The target is a DUF3168 domain-containing protein from Sphingomonas: MSSPIAAAELGIFDALSAGVTLAPVFQDVPDGTTAPIVILAELSGDPIGGKGSRSLRLSLTVTTEVWQEQRQPILDLQEEVRVAIDGRKLLVDGYEVTMISAGSEARQVGPAQYFGTSTFDGFVTPA

The starting antibody Fv, numbered sequentially along each chain (H: heavy, L: light; target residues have no prefix): VH: QVKLVESGGGVVQPGRSLRLSCEASGFTFSDYNMHWVRQAPGKGLEWVAVILARTGSTYYADSVKGRFTISRDNSKNTVFMQMDSLRAEDTAVYYCHRGNKLGGGLDSYWGQGTLVTVSS VL: DIQMTQSPSTLSASVGDRVTITCRASQSILLGLAWYQQKAGKAPKLLIYKASILESGVPSRFSGSGSETDFTLTISSLQPDDVATYYCQQYLGTSSTFGQGTKVEIK

Predicted starting complex, target first:
Amino acid sequence: MSSPIAAAELGIFDALSAGVTLAPVFQDVPDGTTAPIVILAELSGDPIGGKGSRSLRLSLTVTTEVWQEQRQPILDLQEEVRVAIDGRKLLVDGYEVTMISAGSEARQVGPAQYFGTSTFDGFVTPA
Amino acid sequence: QVKLVESGGGVVQPGRSLRLSCEASGFTFSDYNMHWVRQAPGKGLEWVAVILARTGSTYYADSVKGRFTISRDNSKNTVFMQMDSLRAEDTAVYYCHRGNKLGGGLDSYWGQGTLVTVSS
Amino acid sequence: DIQMTQSPSTLSASVGDRVTITCRASQSILLGLAWYQQKAGKAPKLLIYKASILESGVPSRFSGSGSETDFTLTISSLQPDDVATYYCQQYLGTSSTFGQGTKVEIK
């Protein structure tokens, strides 16, 4: 039986990879990686419940980047990320993972470069 | 089974308009990005346009930007392309092409194409 | 715009030969590359996506490799049924570009 955080990582990565069409999804970013990309940047979990509970409250940050002059492509990519995981029940390795969008932000960081951050809050519990 | 059927091709004079349709069946149409790809006689493939499933956003090749408009009607499982200000160089077989659901790849499903001929 | 340069333009080989077709992108496209086979009068058929993943139903003699800018389609043992024109396509992001094609013939 894997740990609850490991199960959450796997479930979220799989859901993002399945739902995102506009960019590859990475957990570990290779040297020299370009855009467009989606990165599962941070996943943390705090224990909840009484002693012996395997349940965690989760905080997730997904980052996105595109190299285009227009803003619309990063907004389209962020919407794909949101739809891939927001409000969905993910069943993985004996756990149920649920993530809810907590917000997103996109900004221009260069003449043809946009960077986005999407955050989610959720839970992993034994199924 | 997945099926894509293009229609609306024909012979038209330069400067005129034509509307292509692609009727889809065998899959959940609203989940998929839809593309048009064209091939001039004896030439290679040229991507023309896409409409995204999630946002409805559209993107075009530079060669058609401002003249062509891709759209979709999910209730009719149909993608359209309105082609205005047609030029001789727009003569091609136009293929409807389904983008991949989940996981980001292009799919293997193409229609048989519809021929557009622009000549005086 | 990302340009895709495909070589050779025409390739003639014998049945059973190993053939390779290369495709180079003008900038990194990561793994966002597909290979298509098109026979005369037919719509293109997807062979490989994400640079190396074989589409269902495609013979195992086809393989793809490469990443970033340099990609290769390999036919390990050319068969008569493989006479076709082959295209690479970059599909990363919201737009797409095809290579100019490689016509494969039997000597």

Every structure here is computed, and every verdict on binding comes from a prediction, with nothing measured.

## Round 1

L:S95T is predicted to be very harmful. The serine, in CDR-L3, has no stable target contact, yet with threonine the complex cannot be modelled reliably. The added branch may disturb the loop, but the contacts offer no explanation.

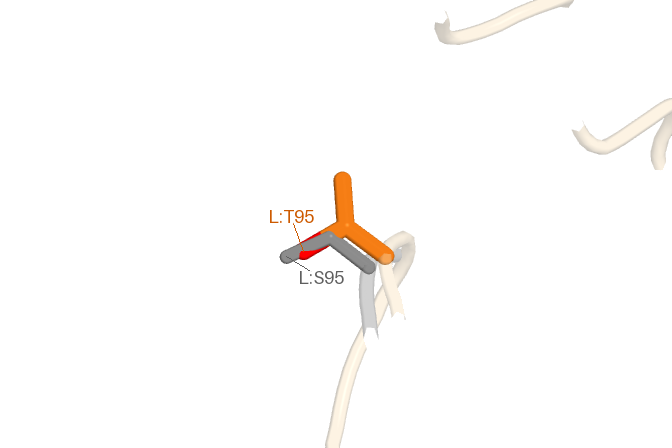
L:S95T, with the old side chain gray and the new one orange; target residues, blue in the close-ups, are too distant to appear here. Here and below, any dashes link polar atoms that lie close in one sampled model; only those that persist from model to model count as bonds in the text.

## Round 2

With H:R54V + H:N100D + H:L102R, the modelled interface improves greatly, and this becomes the reference. In CDR-H2, valine keeps the arginine's packing against helix residues E80 and V83 and adds E79. In CDR-H3, H:L102 only grazed A18 and G19, whereas H:R102 lies against both and T21. H:D100, like the asparagine, just brushes T21.

L:L30 loses P24, and L:G93 its backbone hydrogen bond to L22. Better heavy-chain packing plausibly outweighs this, though no single change can take the credit.

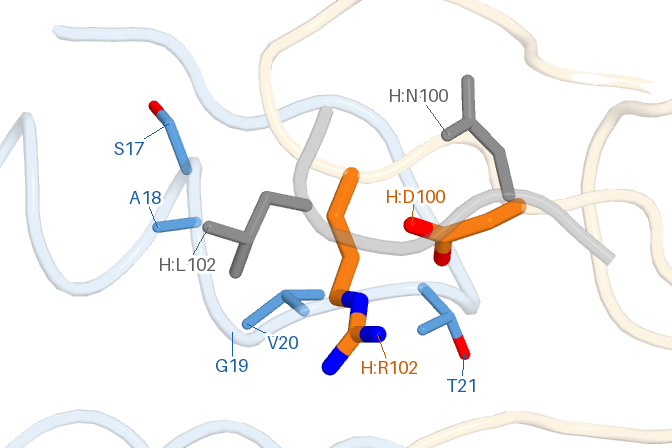
H:L102R and H:N100D beside target residues S17 to T21, with the old binder laid onto the new pose.

## Round 3

The modelled interface deteriorates sharply with H:R102N + L:L92Y + L:G93A. The short asparagine gives up the arginine's packing for glancing contacts. In CDR-L3, leucine sat against P24 and P36, while tyrosine only skims A35, and alanine loses the glycine's faint contacts. Both loops let go, so the blame cannot be assigned.

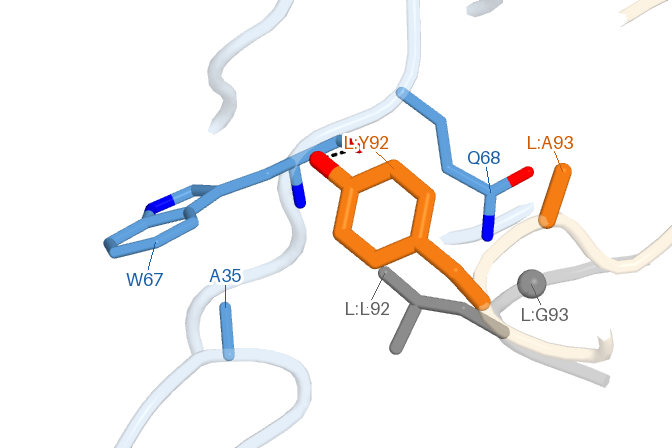
L:L92Y and L:G93A with A35, W67 and Q68, the old binder laid onto the new pose.

## Round 4

H:S30D + H:V54R + H:R102I is predicted to do severe harm. No trustworthy pose emerges. H:S30, in CDR-H1, had no lasting contact, but the other changes replace the valine on the helix and the arginine along A18, G19 and T21, which makes them the likelier causes.

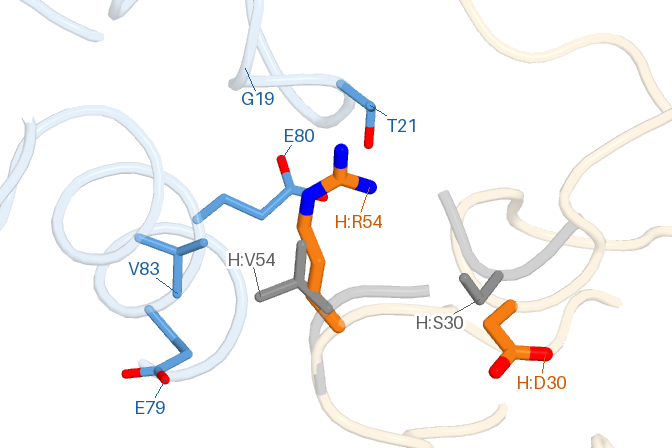
H:V54R and H:S30D with G19, T21, E79, E80 and V83.

## Round 5

H:G99L + H:K101Q + L:I53T is predicted to be helpful and is carried forward. In CDR-H3, H:K101 lay against T21 and hydrogen-bonded to its backbone. Glutamine, whose amide can both donate and accept, bonds to the backbone of V20 as well as T21. H:R102 also gains V20, and L:Q27 meets W67.

Neither H:99 nor L:53, in CDR-L2, holds a target contact before or after. The glutamine is the most visible explanation, but indirect effects from the others remain possible.

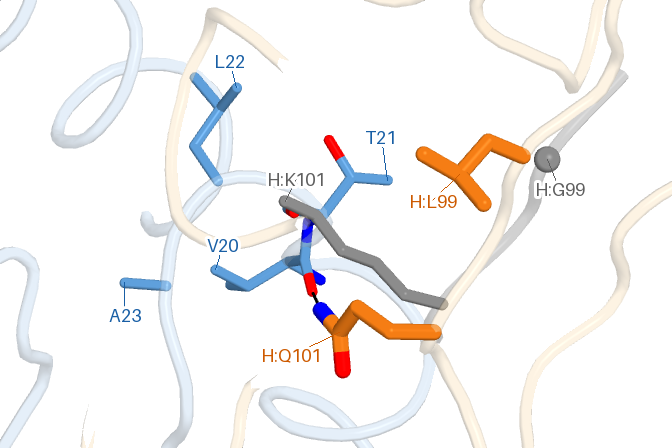
H:K101Q and H:G99L beside V20, T21, L22 and A23.

## Round 6

Under H:V54R + H:Q101K + H:R102I, the modelled interface deteriorates badly. The prediction finds no dependable placement. The changes remove the glutamine that bonds to V20 and T21 and repeat the H:54 and H:102 pair from round 4, so that pair is suspect even without H:S30D.

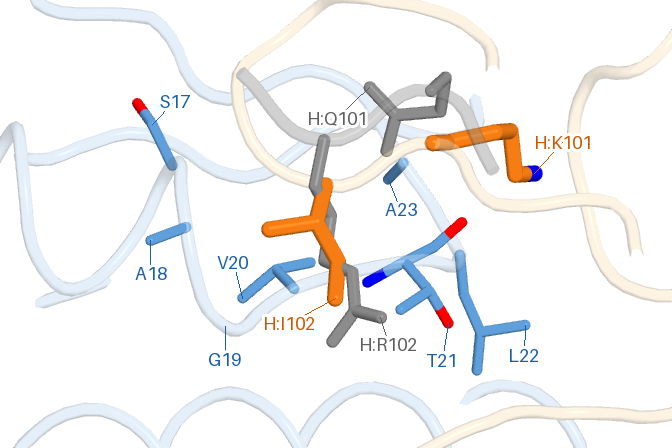
H:Q101K and H:R102I along target residues S17 to A23.

## Round 7

H:V54A + H:Y59N + H:R102T is predicted to be highly harmful. Each shortens a contacting side chain: the valine on the helix, the arginine along A18 to T21, and the CDR-H2 tyrosine that rests on P73 and hydrogen-bonds to D76. The pose becomes uncertain, perhaps because too much contact surface goes at once.

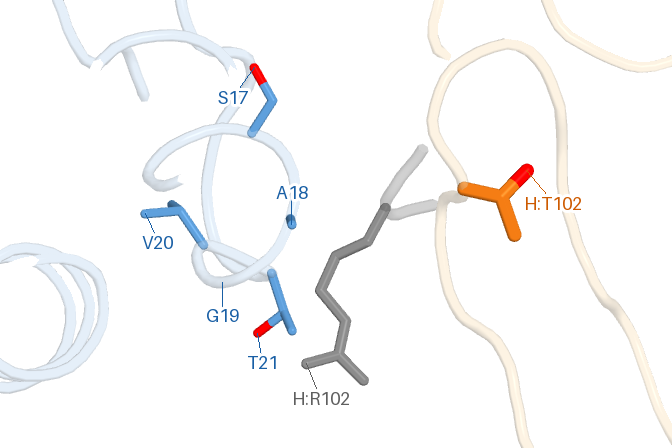
H:R102T near S17 to T21, with the variant laid onto the earlier design's pose.

## Round 8

The modelled interface deteriorates with H:R102W + L:Q27W + L:L30Y. H:W102 keeps T21 but trades A18, G19 and V20 for A23 and P24, and H:Q101 loses its bond to V20. In CDR-L1, L:W27 meets W67 as glutamine did, while L:Y30 keeps F26 and exchanges T34 for P24. The rings find surfaces, but apparently not enough to repay the lost hold around V20.

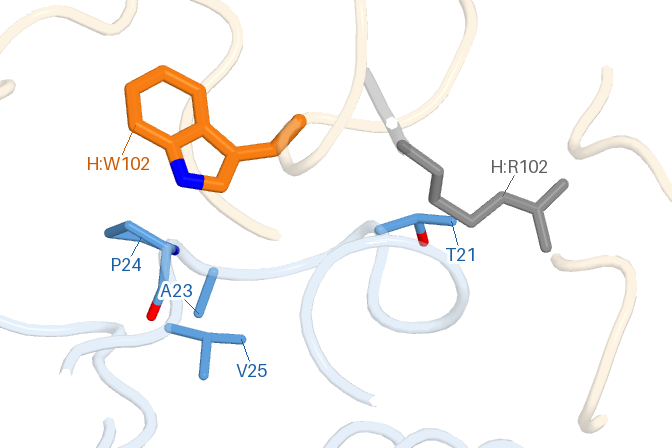
H:R102W with T21, A23, P24 and V25, the old binder laid onto the new pose.

## Round 9

H:G103L is predicted to be harmless. This CDR-H3 glycine only grazed S17; leucine forms a backbone hydrogen bond with it and leans against A18. The extra contact brings no clear gain, so the glycine stays.

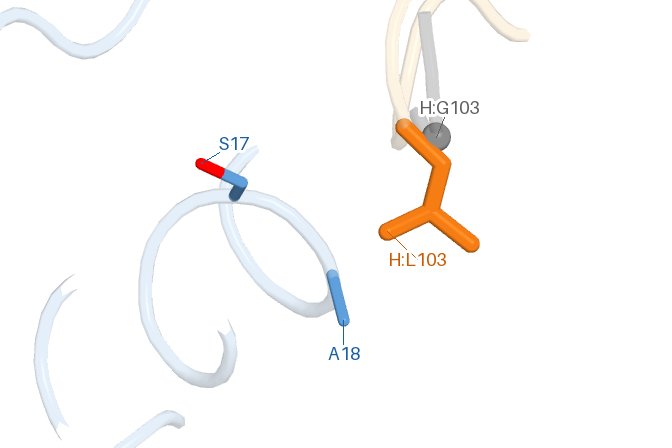
H:G103L beside S17 and A18.

## Round 10

For H:V54F + H:T55W + L:L30V, the predicted harm is large. No convincing complex is found. H:T55 fitted against D76 and E79 and hydrogen-bonded to D76, so adjacent aromatics may crowd the helix while removing a useful hydroxyl. Shortening L:L30, which touched F26 and T34, could also contribute.

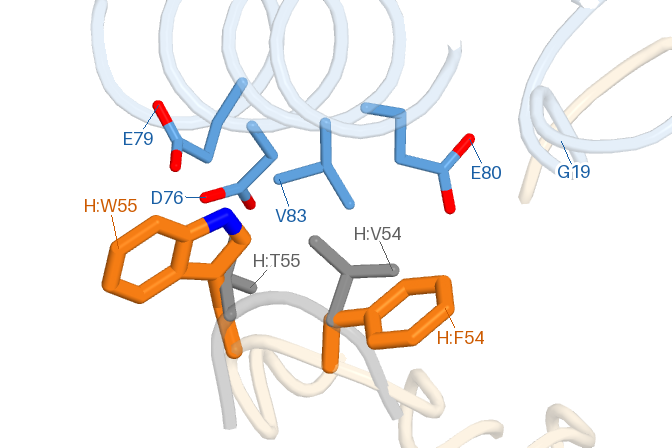
H:T55W and H:V54F with G19, D76, E79, E80 and V83.

## Round 11

L:G93I leaves the modelled interface essentially unchanged. Isoleucine settles against P36, which glycine only brushed, but CDR-L1 loses contacts with W67, T34 and F26. Gain and loss seem to cancel, and the change is not kept.

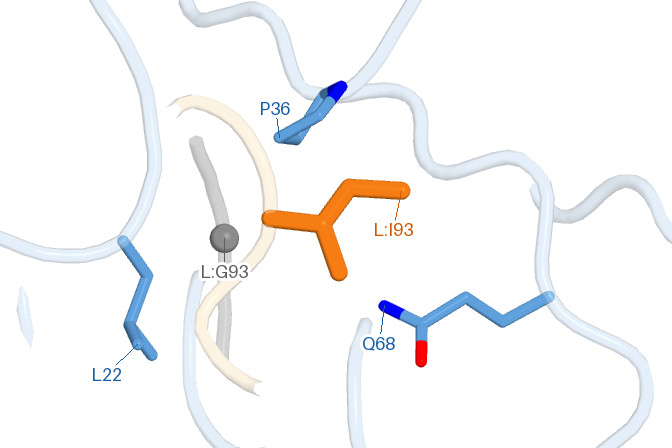
L:G93I near L22, P36 and Q68.

## Round 12

L:L92I is predicted to be harmless too. In this reference the leucine contacts P36; isoleucine adds P24, and L:Q27 gains a hydrogen bond to the A35 backbone. Either aliphatic side chain appears to suit these nonpolar proline rings, and leucine remains.

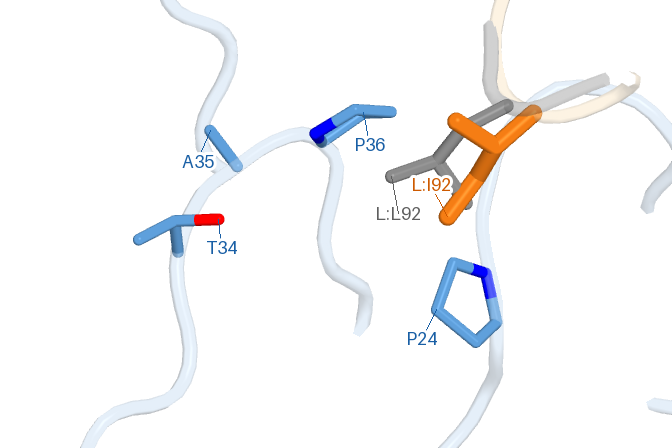
L:L92I with P24, T34, A35 and P36.

## Round 13

With H:V54T + H:Q101Y + L:G93N, the modelled interface deteriorates steeply. The binder has no reliable pose. Threonine puts a hydroxyl where valine lay against E79, E80 and V83, tyrosine replaces the amide bonding to V20 and T21, and asparagine adds a polar group near L22 and P36. This round cannot separate their effects.

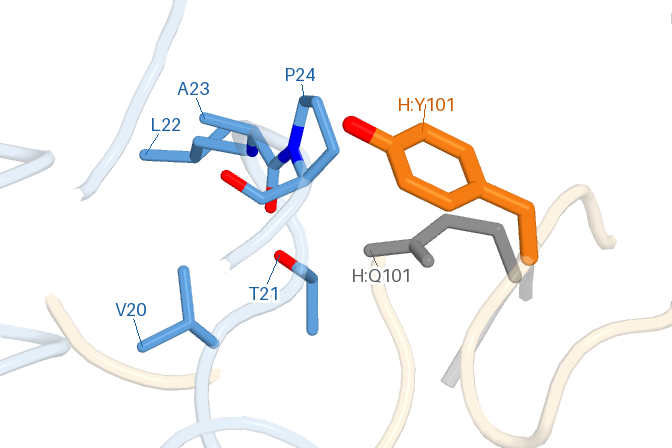
H:Q101Y beside target residues V20 to P24.

## Round 14

H:Y59F is predicted to be strongly harmful. The ring still rests on P73, but without the hydroxyl the hydrogen bond to D76 disappears. H:S57 gains a bond to Q72, and L:Q27 loses W67. Since only the hydroxyl is removed, its bond to the carboxylate is very likely a key anchor.

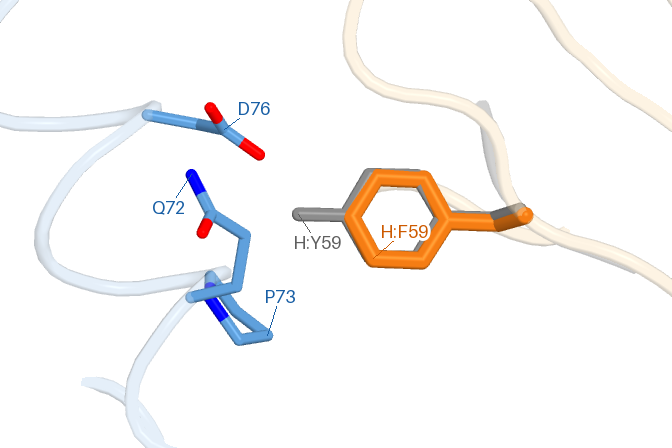
H:Y59F with Q72, P73 and D76.

## Round 15

The modelled interface improves with L:G32M, which becomes the reference. The CDR-L1 glycine had no persistent contact, while methionine reaches P24, its flexible, nonpolar chain a good match for a proline ring. L:Q27 also gains hydrogen bonds to T34 and the A35 backbone, and H:G103 a backbone bond with S17. Filling this space may steady the wider interface.

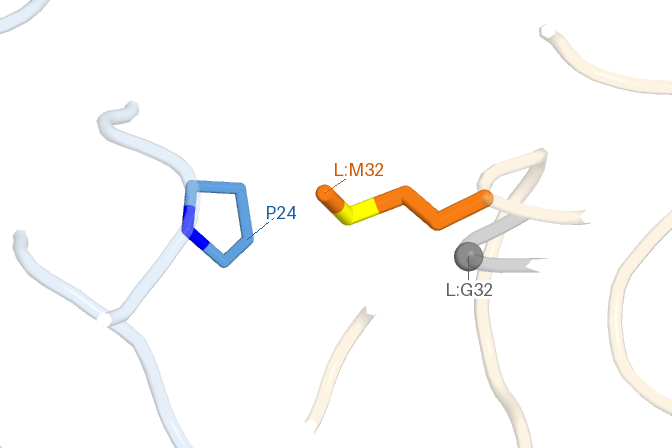
L:G32M beside P24.

## Round 16

L:S28R is predicted to make no real difference. Arginine keeps this CDR-L1 position's backbone hydrogen bond to T34, adds one to the D31 backbone, and lies against the target's G32 and T34. The cost of ordering a long side chain may offset those gains. Serine is retained.

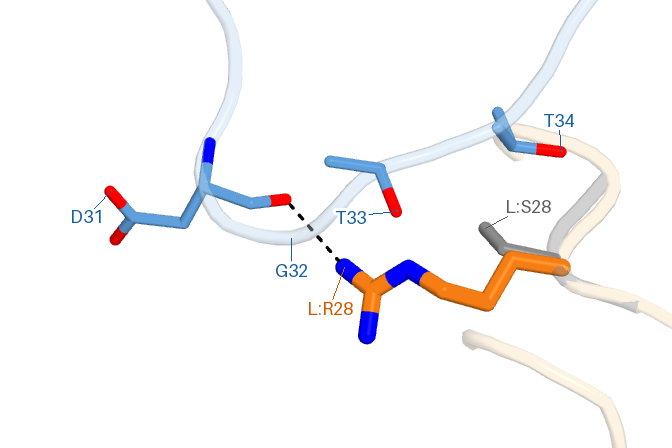
L:S28R along target residues D31 to T34.

## Round 17

H:Q101Y alone is predicted to be harmless and is not adopted. Tyrosine keeps a hydrogen bond to the T21 backbone and swaps V20 for A23, against which it also packs. H:V54 loses E79, and H:G103 its bond with S17. This points toward H:V54T or L:G93N in round 13, although the reference has since changed.

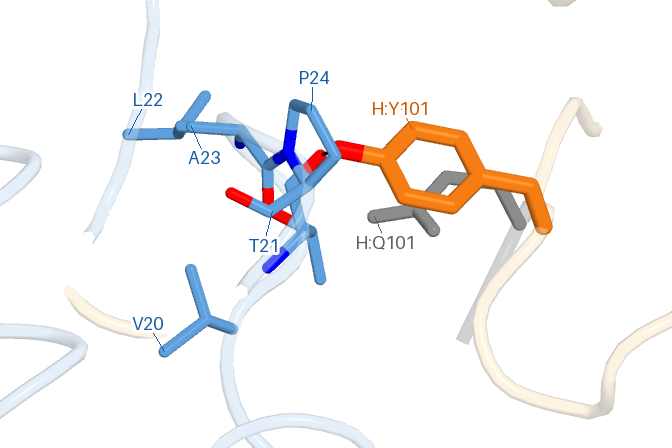
H:Q101Y with V20, T21, L22, A23 and P24.

## What the target wants

The best design is that of round 15. It carries H:R54V + H:G99L + H:N100D + H:K101Q + H:L102R + L:G32M + L:I53T, and its confidently modelled interface is far better than the starting one.

Its sequence: VH: QVKLVESGGGVVQPGRSLRLSCEASGFTFSDYNMHWVRQAPGKGLEWVAVILAVTGSTYYADSVKGRFTISRDNSKNTVFMQMDSLRAEDTAVYYCHRLDQRGGGLDSYWGQGTLVTVSS VL: DIQMTQSPSTLSASVGDRVTITCRASQSILLMLAWYQQKAGKAPKLLIYKASTLESGVPSRFSGSGSETDFTLTISSLQPDDVATYYCQQYLGTSSTFGQGTKVEIK

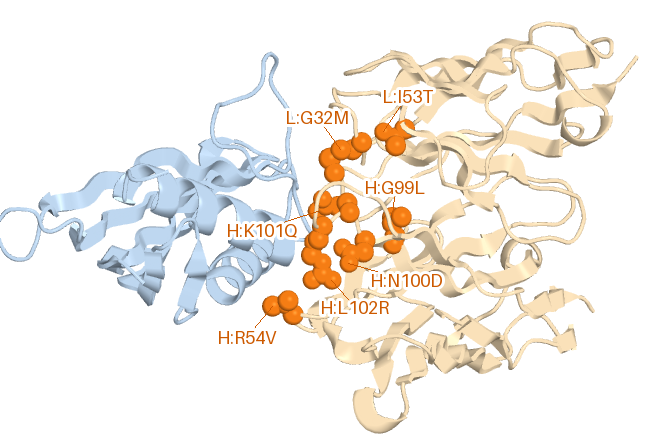
The whole final complex, with the target pale blue, the binder pale orange and side chains that differ from the start as orange spheres.

On the helix, the predictions favor hydroxyls around D76, from H:T55, H:S57 and above all H:Y59, with H:L52 packed alongside. They favor a compact, nonpolar valine at H:54, despite the neighboring glutamates.

Along S17 to T21, they favor backbone recognition and close packing: glutamine or tyrosine at H:101, arginine at H:102, and H:N33 bonding to T21. Every variant replacing H:V54 or H:R102 fares worse, though always alongside other changes.

From the light chain, they favor nonpolar side chains: methionine at L:32 for P24, leucine or isoleucine at L:92 for P36, and L:L30 for F26. L:Q27 and L:S28 add hydrogen bonds around T34.

Extra contacts from H:103, L:28 or L:93 bring no predicted benefit. The predictions argue against removing the H:Y59 hydroxyl, against threonine at L:95 and, less certainly, against bulky residues at H:54 and H:55.